# Mutating an antibody against a cupin domain

The target was a cupin type-2 domain-containing protein from Pseudomonadota.

Target sequence: MKTAQFEAIRLVLPANTEIPAHQVPGNITLHCLEGEVELDIAPTRIRLKADQWTYLDGGASHGVRAIVDTALLLTIFLDGRGASNSNL

Starting antibody Fv, numbered sequentially along each chain: VH: QVQLQESGPGLVKPSETLSLTCTVSGGSISSRIFYWGWIRQPPGKGLEWIGSISSRGSTNYNPSLKSRVTISVDTSKNQFSLKMNSMTAADTAVYYCARLLIFELFGSSRFSSIAAGYWGQGTLVTVSS VL: QSALTQPPSVSGAPGQRVAISCTGSSANIGNGNLVHWYQQLPRTAPKLLIYGNRIRLSGVPDRFSGSQSGTSASLVITGLQPEDEADYFCQSFDISLKAHVFGTGTKVTVL

Co-folded model of the target and the binder:
């Protein structure tokens, strides 16, 4: 039996696809499984290459741009309320 | 740049089997990033998913067609294929191969999402006696 | 059947705004399943415009935007251009049919 403690999404972004800066209410991790992305976590920009990951506090604004074809694993931590809208 | 090219017969007789191949160039079908699939469109009509396959051979078929459809991959030739048995006039359509973008879900969710991110040019298959 | 229903046609003059609805149910869009949008120019293969409700693919003009609410989704074209004349399809997953389904399609006409 699985609990509603987290939701994980394997998301594919073709090269140069951009997700504009946005927020999710839960804490998240972004793990680059293959490829490379640039994260815009104002005022900082970081690159996330294959096998690298980062953590963002809930409500932190972030944008994502795929530099090459990329697969990301997004994990959204829930506070027991069940699955969210599953958006980035 | 990836390119997808459908090949196979344009004319099939009723009750016969359709066999189409999609050749992938400018990219590797062995990549873990993408899935591969087939979609069809009857002339002047909408689109219908046929099915998908991963580079490891895992398939997912439209239940309405599943009994007649086999999709396979040949990584050594950088190709994937569609076989559809028992063709009828209702199967006349343009058949597209596609490279698929996948949202795979884990944990508490029960839905998946597949989008056709890049399409072949399509090949018309006519079923006629 | 038509698990996702779209108006058969919409029209607008150049520069105007048009919206294309994609009406689903609790078995698809209402379940939280994502919506994708395709443009099909005459005699060509479809092209993915929007995936994951609102993500524009590289090269898609920012006058195209997608949104989802309840059991429905919408594709909006602002600043309509003659080259936007095409058929548009939405797409999602339907848990009752256990299938990926396309909408009925909408022809956009530029007047």
């Amino acid at each position: 039996m699985k609990t509603a403690q987290f939701e994980a999404i394997r998301l594919v972004l073709p090269a140069n696809t951009e997700i504009p800066a946005h927020q999710v209410p839960g804490n998240i991790t972004l793990h680059c499984l293959e490829g490379e992305v640039e994260l815009d976590i104002a005022p900082t920009r970081i690159r996330l290459k294959a096998d690298q990951w980062t953590y963002l506090d809930g409500g932190a604004s972030h944008g994502v741009r795929a530099i090459v074809d990329t697969a990301l694993l997004l994990t959204i931590f829930l506070d027991g309320r069940g699955a969210s809208n599953s958006n980035l | 740049q990836v390119q997808l090219q459908e090949s196979g017969p344009g004319l099939v007789k009723p009750s016969e089997t359709l066999s189409l191949t999609c050749t992938v160039s400018g990219g590797s079908i062995s990549s873990r990033i993408f899935y591969w699939g087939w979609i069809r469109q009857p002339p002047g009509k909408g689109l219908e998913w046929i099915g998908s396959i991963s580079s490891r051979g895992s398939t997912n078929y439209n239940p309405s067609l599943k009994s007649r459809v086999t999709i396979s991959v040949d990584t050594s030739k950088n190709q994937f294929s569609l076989k559809m048995n028992s063709m009828t006039a209702a199967d006349t359509a343009v058949y597209y191969c596609a490279r698929l973008l996948i949202f795979e879900l884990f944990g508490s969710s029960r839905f998946s999402s597949i989008a056709a991110g890049y399409w072949g040019q399509g090949t018309l298959v006519t079923v006629s006696s | 059947q038509s698990a996702l229903t779209q108006p058969p046609s919409v029209s607008g003059a150049p520069g105007q705004r048009v919206a294309i609805s994609c009406t689903g149910s609790s078995a698809n869009i209402g379940n939280g399943n994502l919506v994708h949008w395709y443009q099909q120019l005459p005699r060509t293969a479809p092209k993915l415009l929007i995936y994951g409700n609102r993500i524009r693919l590289s090269g898609v003009p920012d006058r195209f935007s997608g949104s989802q609410s309840g059991t429905s989704a919408s594709l909006v074209i602002t600043g309509l251009q003659p080259e936007d004349e095409a058929d548009y399809f939405c797409q999602s997953f339907d848990i009752s049919l256990k299938a990926h389904v396309f909408g009925t399609g909408t022809k956009v006409t530029v007047l």

Every structure and every effect on binding reported here came from computation, not experiment.

## Round 1: heavy-chain F34L + light-chain I55T

Predicted affinity for the F34L + I55T variant fell sharply. In the starting design, our incumbent, F34 in CDR-H1 had rested on target V12 and D69, and I55 in CDR-L2 on target I19 and L88. The variant could not be placed reliably, so lost hydrophobic bulk was only a plausible explanation.

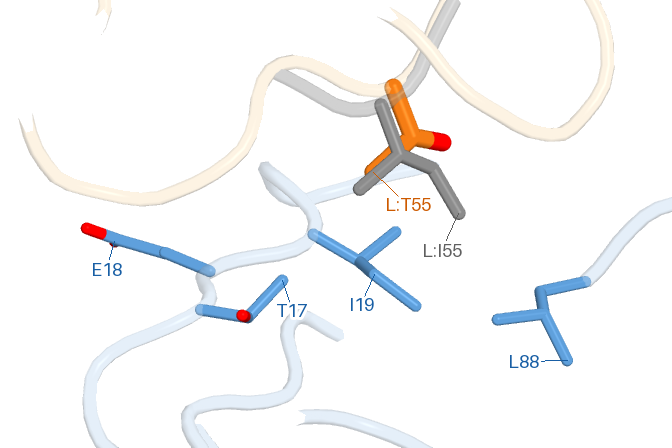
Light-chain I55T, laid onto the earlier pose near target I19 and L88, with the old side chain gray, the new one orange and the target blue. These views use one predicted model apiece and draw its polar contacts as dashes; the discussion ignores those that don't recur across predictions.

## Round 2: heavy-chain F106V + S109L

For F106V + S109L, the computed affinity pointed down. In CDR-H3, valine kept F106's backbone hydrogen bond and packing with target A8, and added target M1 and I9. Neither residue at 109 held a steady contact. The contacts did not explain the decline.

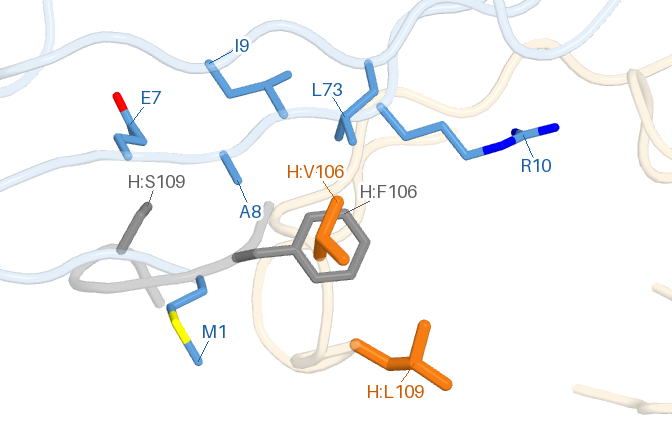
Heavy-chain F106V + S109L with target M1, A8 and I9.

## Round 3: heavy-chain G107D + light-chain S58N

G107D + S58N destabilized the modelled complex. G107 in CDR-H3 had grazed target F6, whereas aspartate lay against target M1 and K2. Position 58 in CDR-L2 stayed on target N16. Contacts grew overall, so the cost may have lain elsewhere, perhaps in giving up glycine's flexibility.

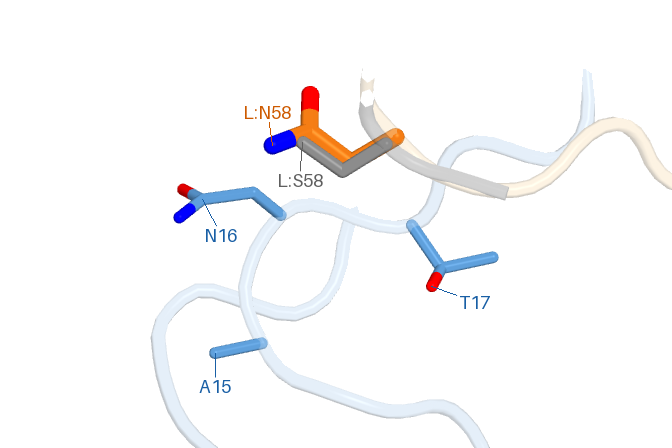
Light-chain S58N beside target N16.

## Round 4: heavy-chain F34L + L105K

The F34L + L105K substitutions reduced predicted affinity. Lysine in CDR-H3 kept L105's contact with target I9, adding a salt bridge to target E7 and a hydrogen bond to target S84's backbone. But L34 only brushed target V12 and left D69, while heavy-chain I33 also lost V12. The thinner packing may have outweighed the polar gains.

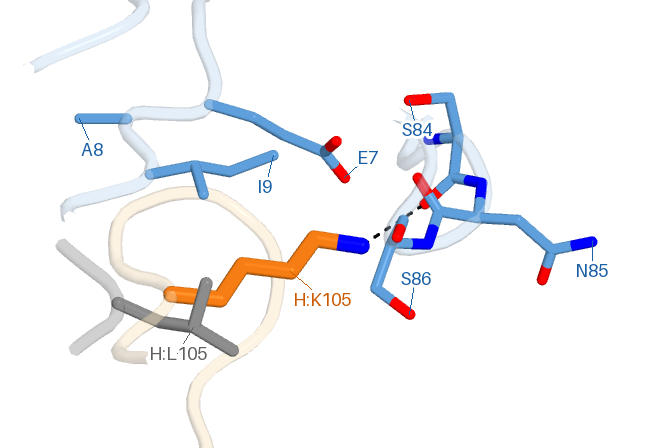
Heavy-chain L105K with target E7, I9 and S84.

## Round 5: heavy-chain F34I + light-chain G52K

The predicted grip of F34I + G52K loosened greatly, and no dependable pose emerged. The pair removed the ring lying on target V12 and D69, and put a long, charged side chain in CDR-L2 where glycine had skimmed target N87. Either could have been responsible.

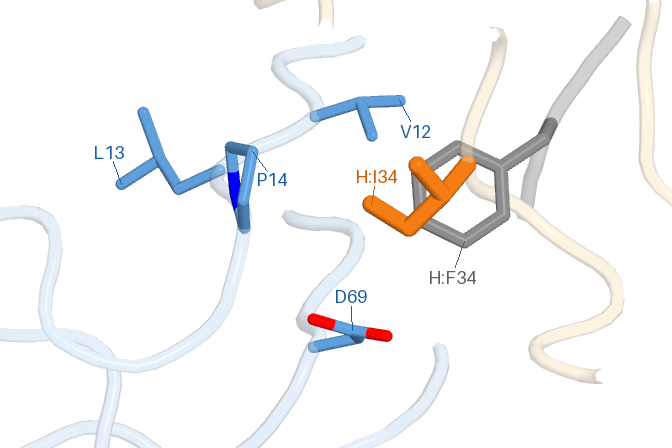
Heavy-chain F34I near target V12 and D69.

## Round 6: heavy-chain I102M + E104Y

Predicted affinity for I102M + E104Y stayed about the same, and the incumbent remained. I102 in CDR-H3 had lightly touched target R10 through V12; methionine made a backbone hydrogen bond to R10. Tyrosine preserved E104's packing and backbone pairing with R10, suggesting that the charge at 104 was dispensable.

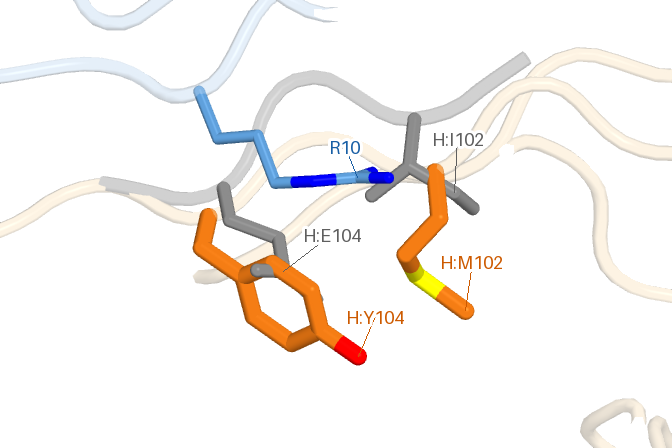
Heavy-chain I102M + E104Y beside target R10.

## Round 7: heavy-chain I33L + E104D

For I33L + E104D, the computed affinity was essentially flat, so neither mutation was kept. Leucine in CDR-H1 traded target V12 for A71 while holding E34 and D69. The shorter aspartate stopped packing against target R10 but retained the backbone hydrogen bond, which needs no particular side chain.

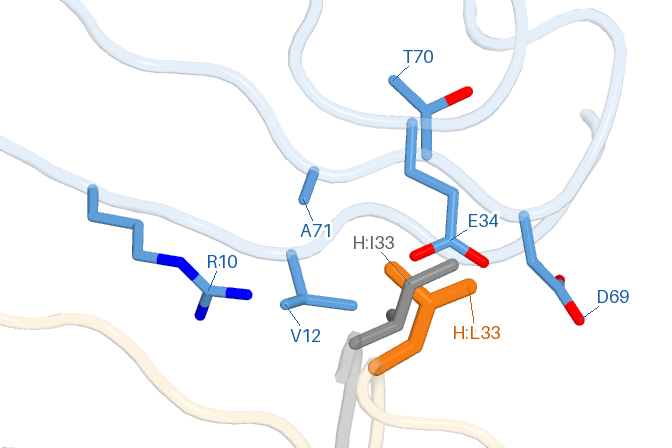
Heavy-chain I33L among target V12, E34, D69 and A71.

## Round 8: light-chain Y51R + S58G

Y51R + S58G strongly destabilized the modelled complex. Arginine kept the framework tyrosine's hydrogen bond to target V12's backbone but lost its packing on target T17. Glycine hardly reached target N16, where serine had rested. Losing close fit along these neighboring target residues was a likely cause.

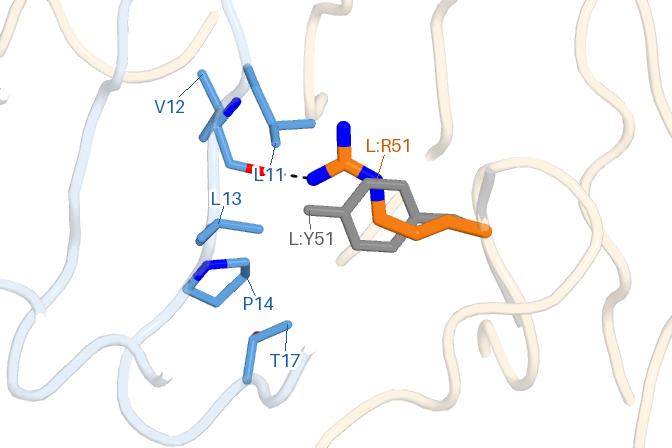
Light-chain Y51R with target V12 and T17.

## Round 9: heavy-chain I33S + light-chain L57E

The I33S + L57E substitutions greatly reduced predicted affinity, leaving no trustworthy pose. I33 had covered target V12, E34 and D69, and L57 in CDR-L2 had leaned on target P14. Polar replacements probably suited the nonpolar valine and proline poorly, though their effects could not be separated.

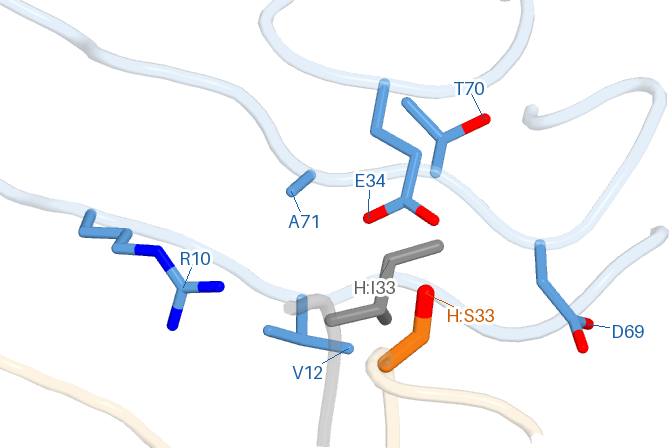
Heavy-chain I33S near target V12, E34 and D69.

## Round 10: heavy-chain I102P + F103L

The predicted grip of I102P + F103L tightened, and this variant became the incumbent. Proline settled against target V12, which isoleucine had only grazed. Leucine kept F103's contact with target L11, and heavy-chain I33 gained target T70. Proline restricts the backbone and may have steadied CDR-H3, but neither mutation was tested alone.

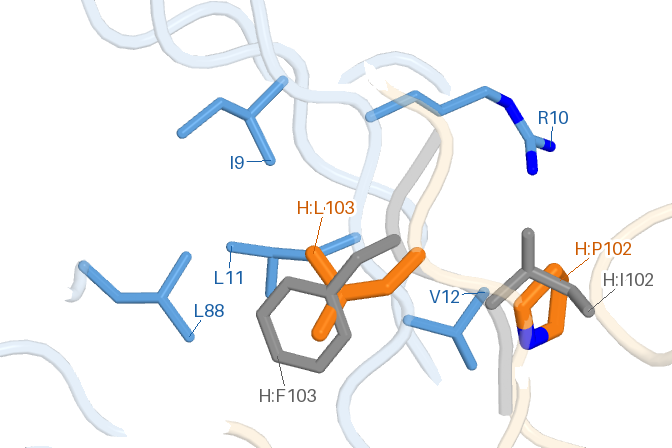
Heavy-chain I102P + F103L along target L11 and V12.

## Round 11: heavy-chain I33Y + L103D

Predicted affinity for I33Y + L103D dropped far below the new incumbent's. Tyrosine shifted off target V12, D69 and T70 toward R10, L33 and A71. Aspartate hydrogen-bonded to target V12's backbone but set a charge against hydrophobic L11, probably a poor trade. Heavy-chain P102 also lost its packing on V12.

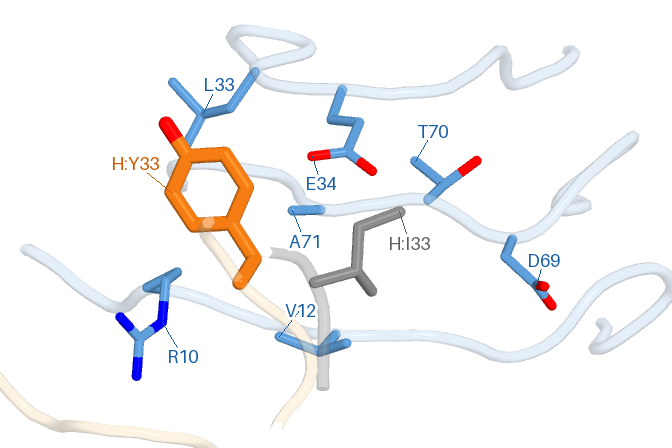
Heavy-chain I33Y with target R10, L33, E34 and A71.

## Round 12: heavy-chain F34K + light-chain I55F

For F34K + I55F, the computed affinity pointed steeply down, and the pose was unresolved. Lysine might have complemented target D69, but offered no ring to cover V12. Phenylalanine may also have crowded the site by target I19 and L88 that isoleucine had occupied.

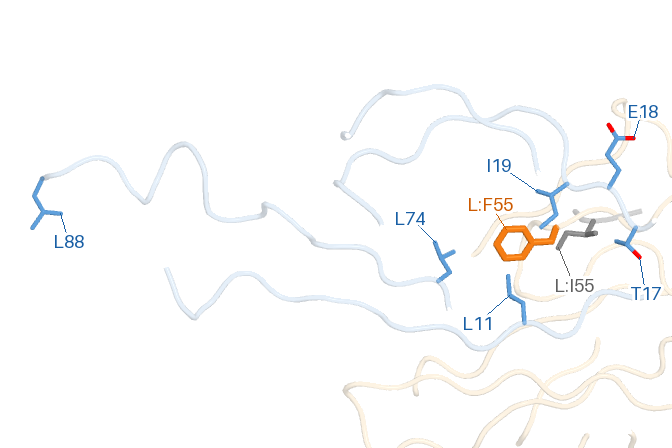
Light-chain I55F near target I19 and L88.

## Round 13: heavy-chain R32K + F106L

R32K + F106L badly destabilized the modelled complex. Lysine in CDR-H1 kept the backbone hydrogen bond to target R10, and leucine kept both the bond and the packing with target A8. Nearby, however, heavy-chain E104 lost packing on R10, L105 left target I9, and S108 lost its hydrogen bond to target E7. These conservative changes apparently unsettled CDR-H3.

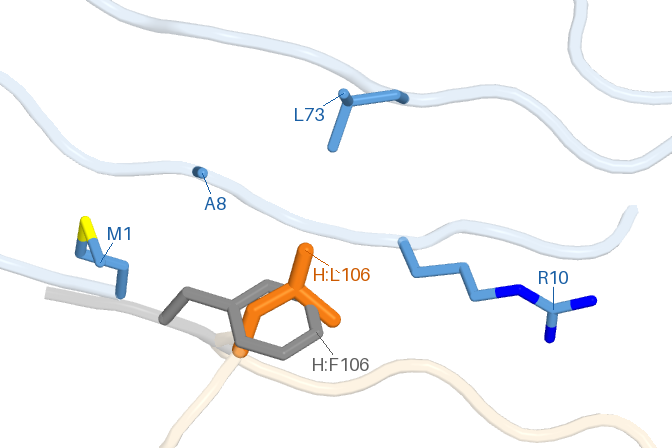
Heavy-chain F106L with target A8 and R10.

## Round 14: heavy-chain F34I + F106M

The F34I + F106M substitutions cut predicted affinity sharply. The pose moved, with isoleucine exchanging target V12 for P14, and methionine spreading beyond target A8 to M1, I9, R10 and L73. Heavy-chain R32 and S108 lost their hydrogen bonds to target R10 and E7. The two phenylalanines may have helped hold the antibody in register.

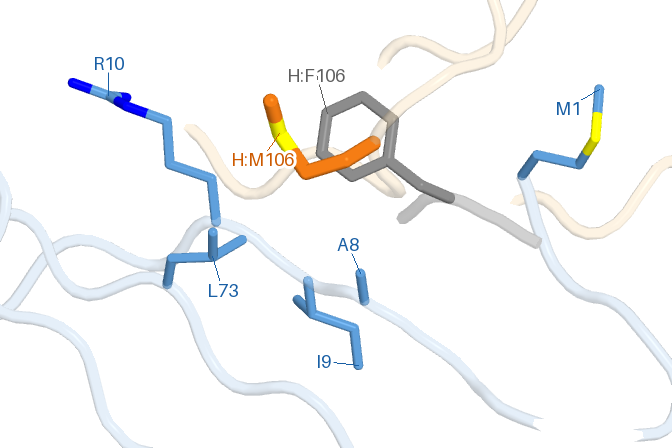
Heavy-chain F106M among target A8, I9, R10 and L73.

## Round 15: heavy-chain L105I + light-chain R54S

The predicted grip of L105I + R54S tightened, making it the incumbent. Position 105 moved from target I9 to E7. In CDR-L2, serine gave up arginine's packing on target H22 and hydrogen bond to L88's backbone, merely skimming N87. Light-chain Y51 gained target L11. Isoleucine's branching may have suited pairing with the target strand, but the contacts did not clearly explain the gain.

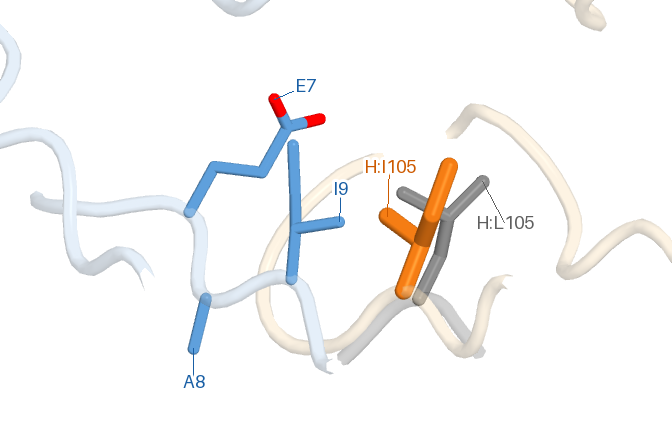
Heavy-chain L105I beside target E7, A8 and I9.

## Round 16: heavy-chain I33L + G117D

Predicted affinity for I33L + G117D hardly changed, so the incumbent stood. Leucine again held target E34 and D69 and reached A71, leaving V12 and T70. Aspartate in CDR-H3 brushed target P14, where glycine had made no steady contact. Heavy-chain R32 lost its bond to target R10 and L101 left V12, at little apparent net cost.

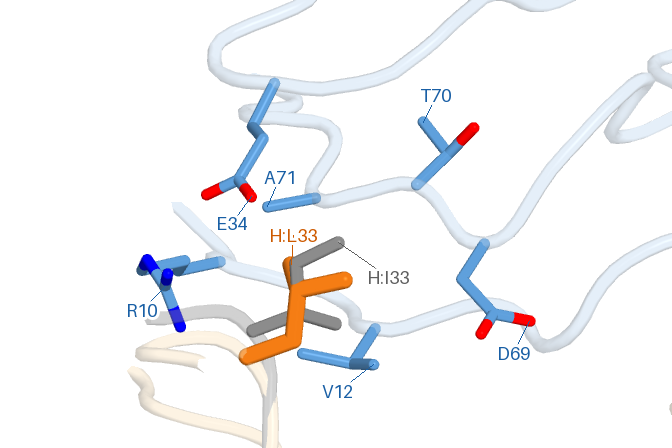
Heavy-chain I33L with target E34, D69 and A71.

## What the predictions favor

The best design came from round 15 and carried heavy-chain I102P + F103L + L105I with light-chain R54S. It had a confidently modelled interface and was predicted to bind far better than the start.

Final sequence: VH: QVQLQESGPGLVKPSETLSLTCTVSGGSISSRIFYWGWIRQPPGKGLEWIGSISSRGSTNYNPSLKSRVTISVDTSKNQFSLKMNSMTAADTAVYYCARLLPLEIFGSSRFSSIAAGYWGQGTLVTVSS VL: QSALTQPPSVSGAPGQRVAISCTGSSANIGNGNLVHWYQQLPRTAPKLLIYGNSIRLSGVPDRFSGSQSGTSASLVITGLQPEDEADYFCQSFDISLKAHVFGTGTKVTVL

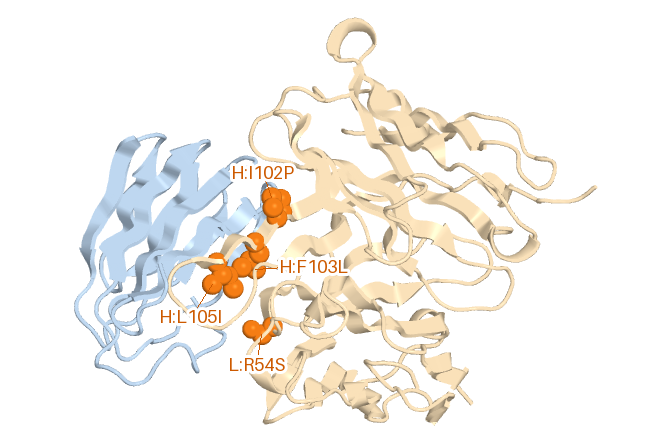
The final complex, with the target pale blue, the antibody pale orange and the mutated side chains as orange spheres.

The predictions favored a binder that followed the target strand from E7 to V12. Heavy-chain E104 and F106 paired backbone to backbone with target R10 and A8, while heavy-chain S108 and R110 offered target E7 a hydrogen bond and a salt bridge. Compact nonpolar residues suited heavy-chain 102, 103 and 105, against target V12, I9 and L11, and E7 respectively. Position 104 tolerated tyrosine or aspartate.

Around target V12, P14 and D69, the models preferred hydrophobic cover: heavy-chain F34 and L101, isoleucine or leucine at heavy-chain 33, and light-chain L57. Light-chain Y51, I55 and S58 extended the interface to target L11, I19 and N16.

Mutations always came in pairs, so individual blame remained uncertain. Still, every variant replacing heavy-chain F34 or F106 fared worse, as did those putting charges at heavy-chain 103 or 105 or light-chain 57. The predictions favored keeping those rings and nonpolar patches over trading them for extra contacts.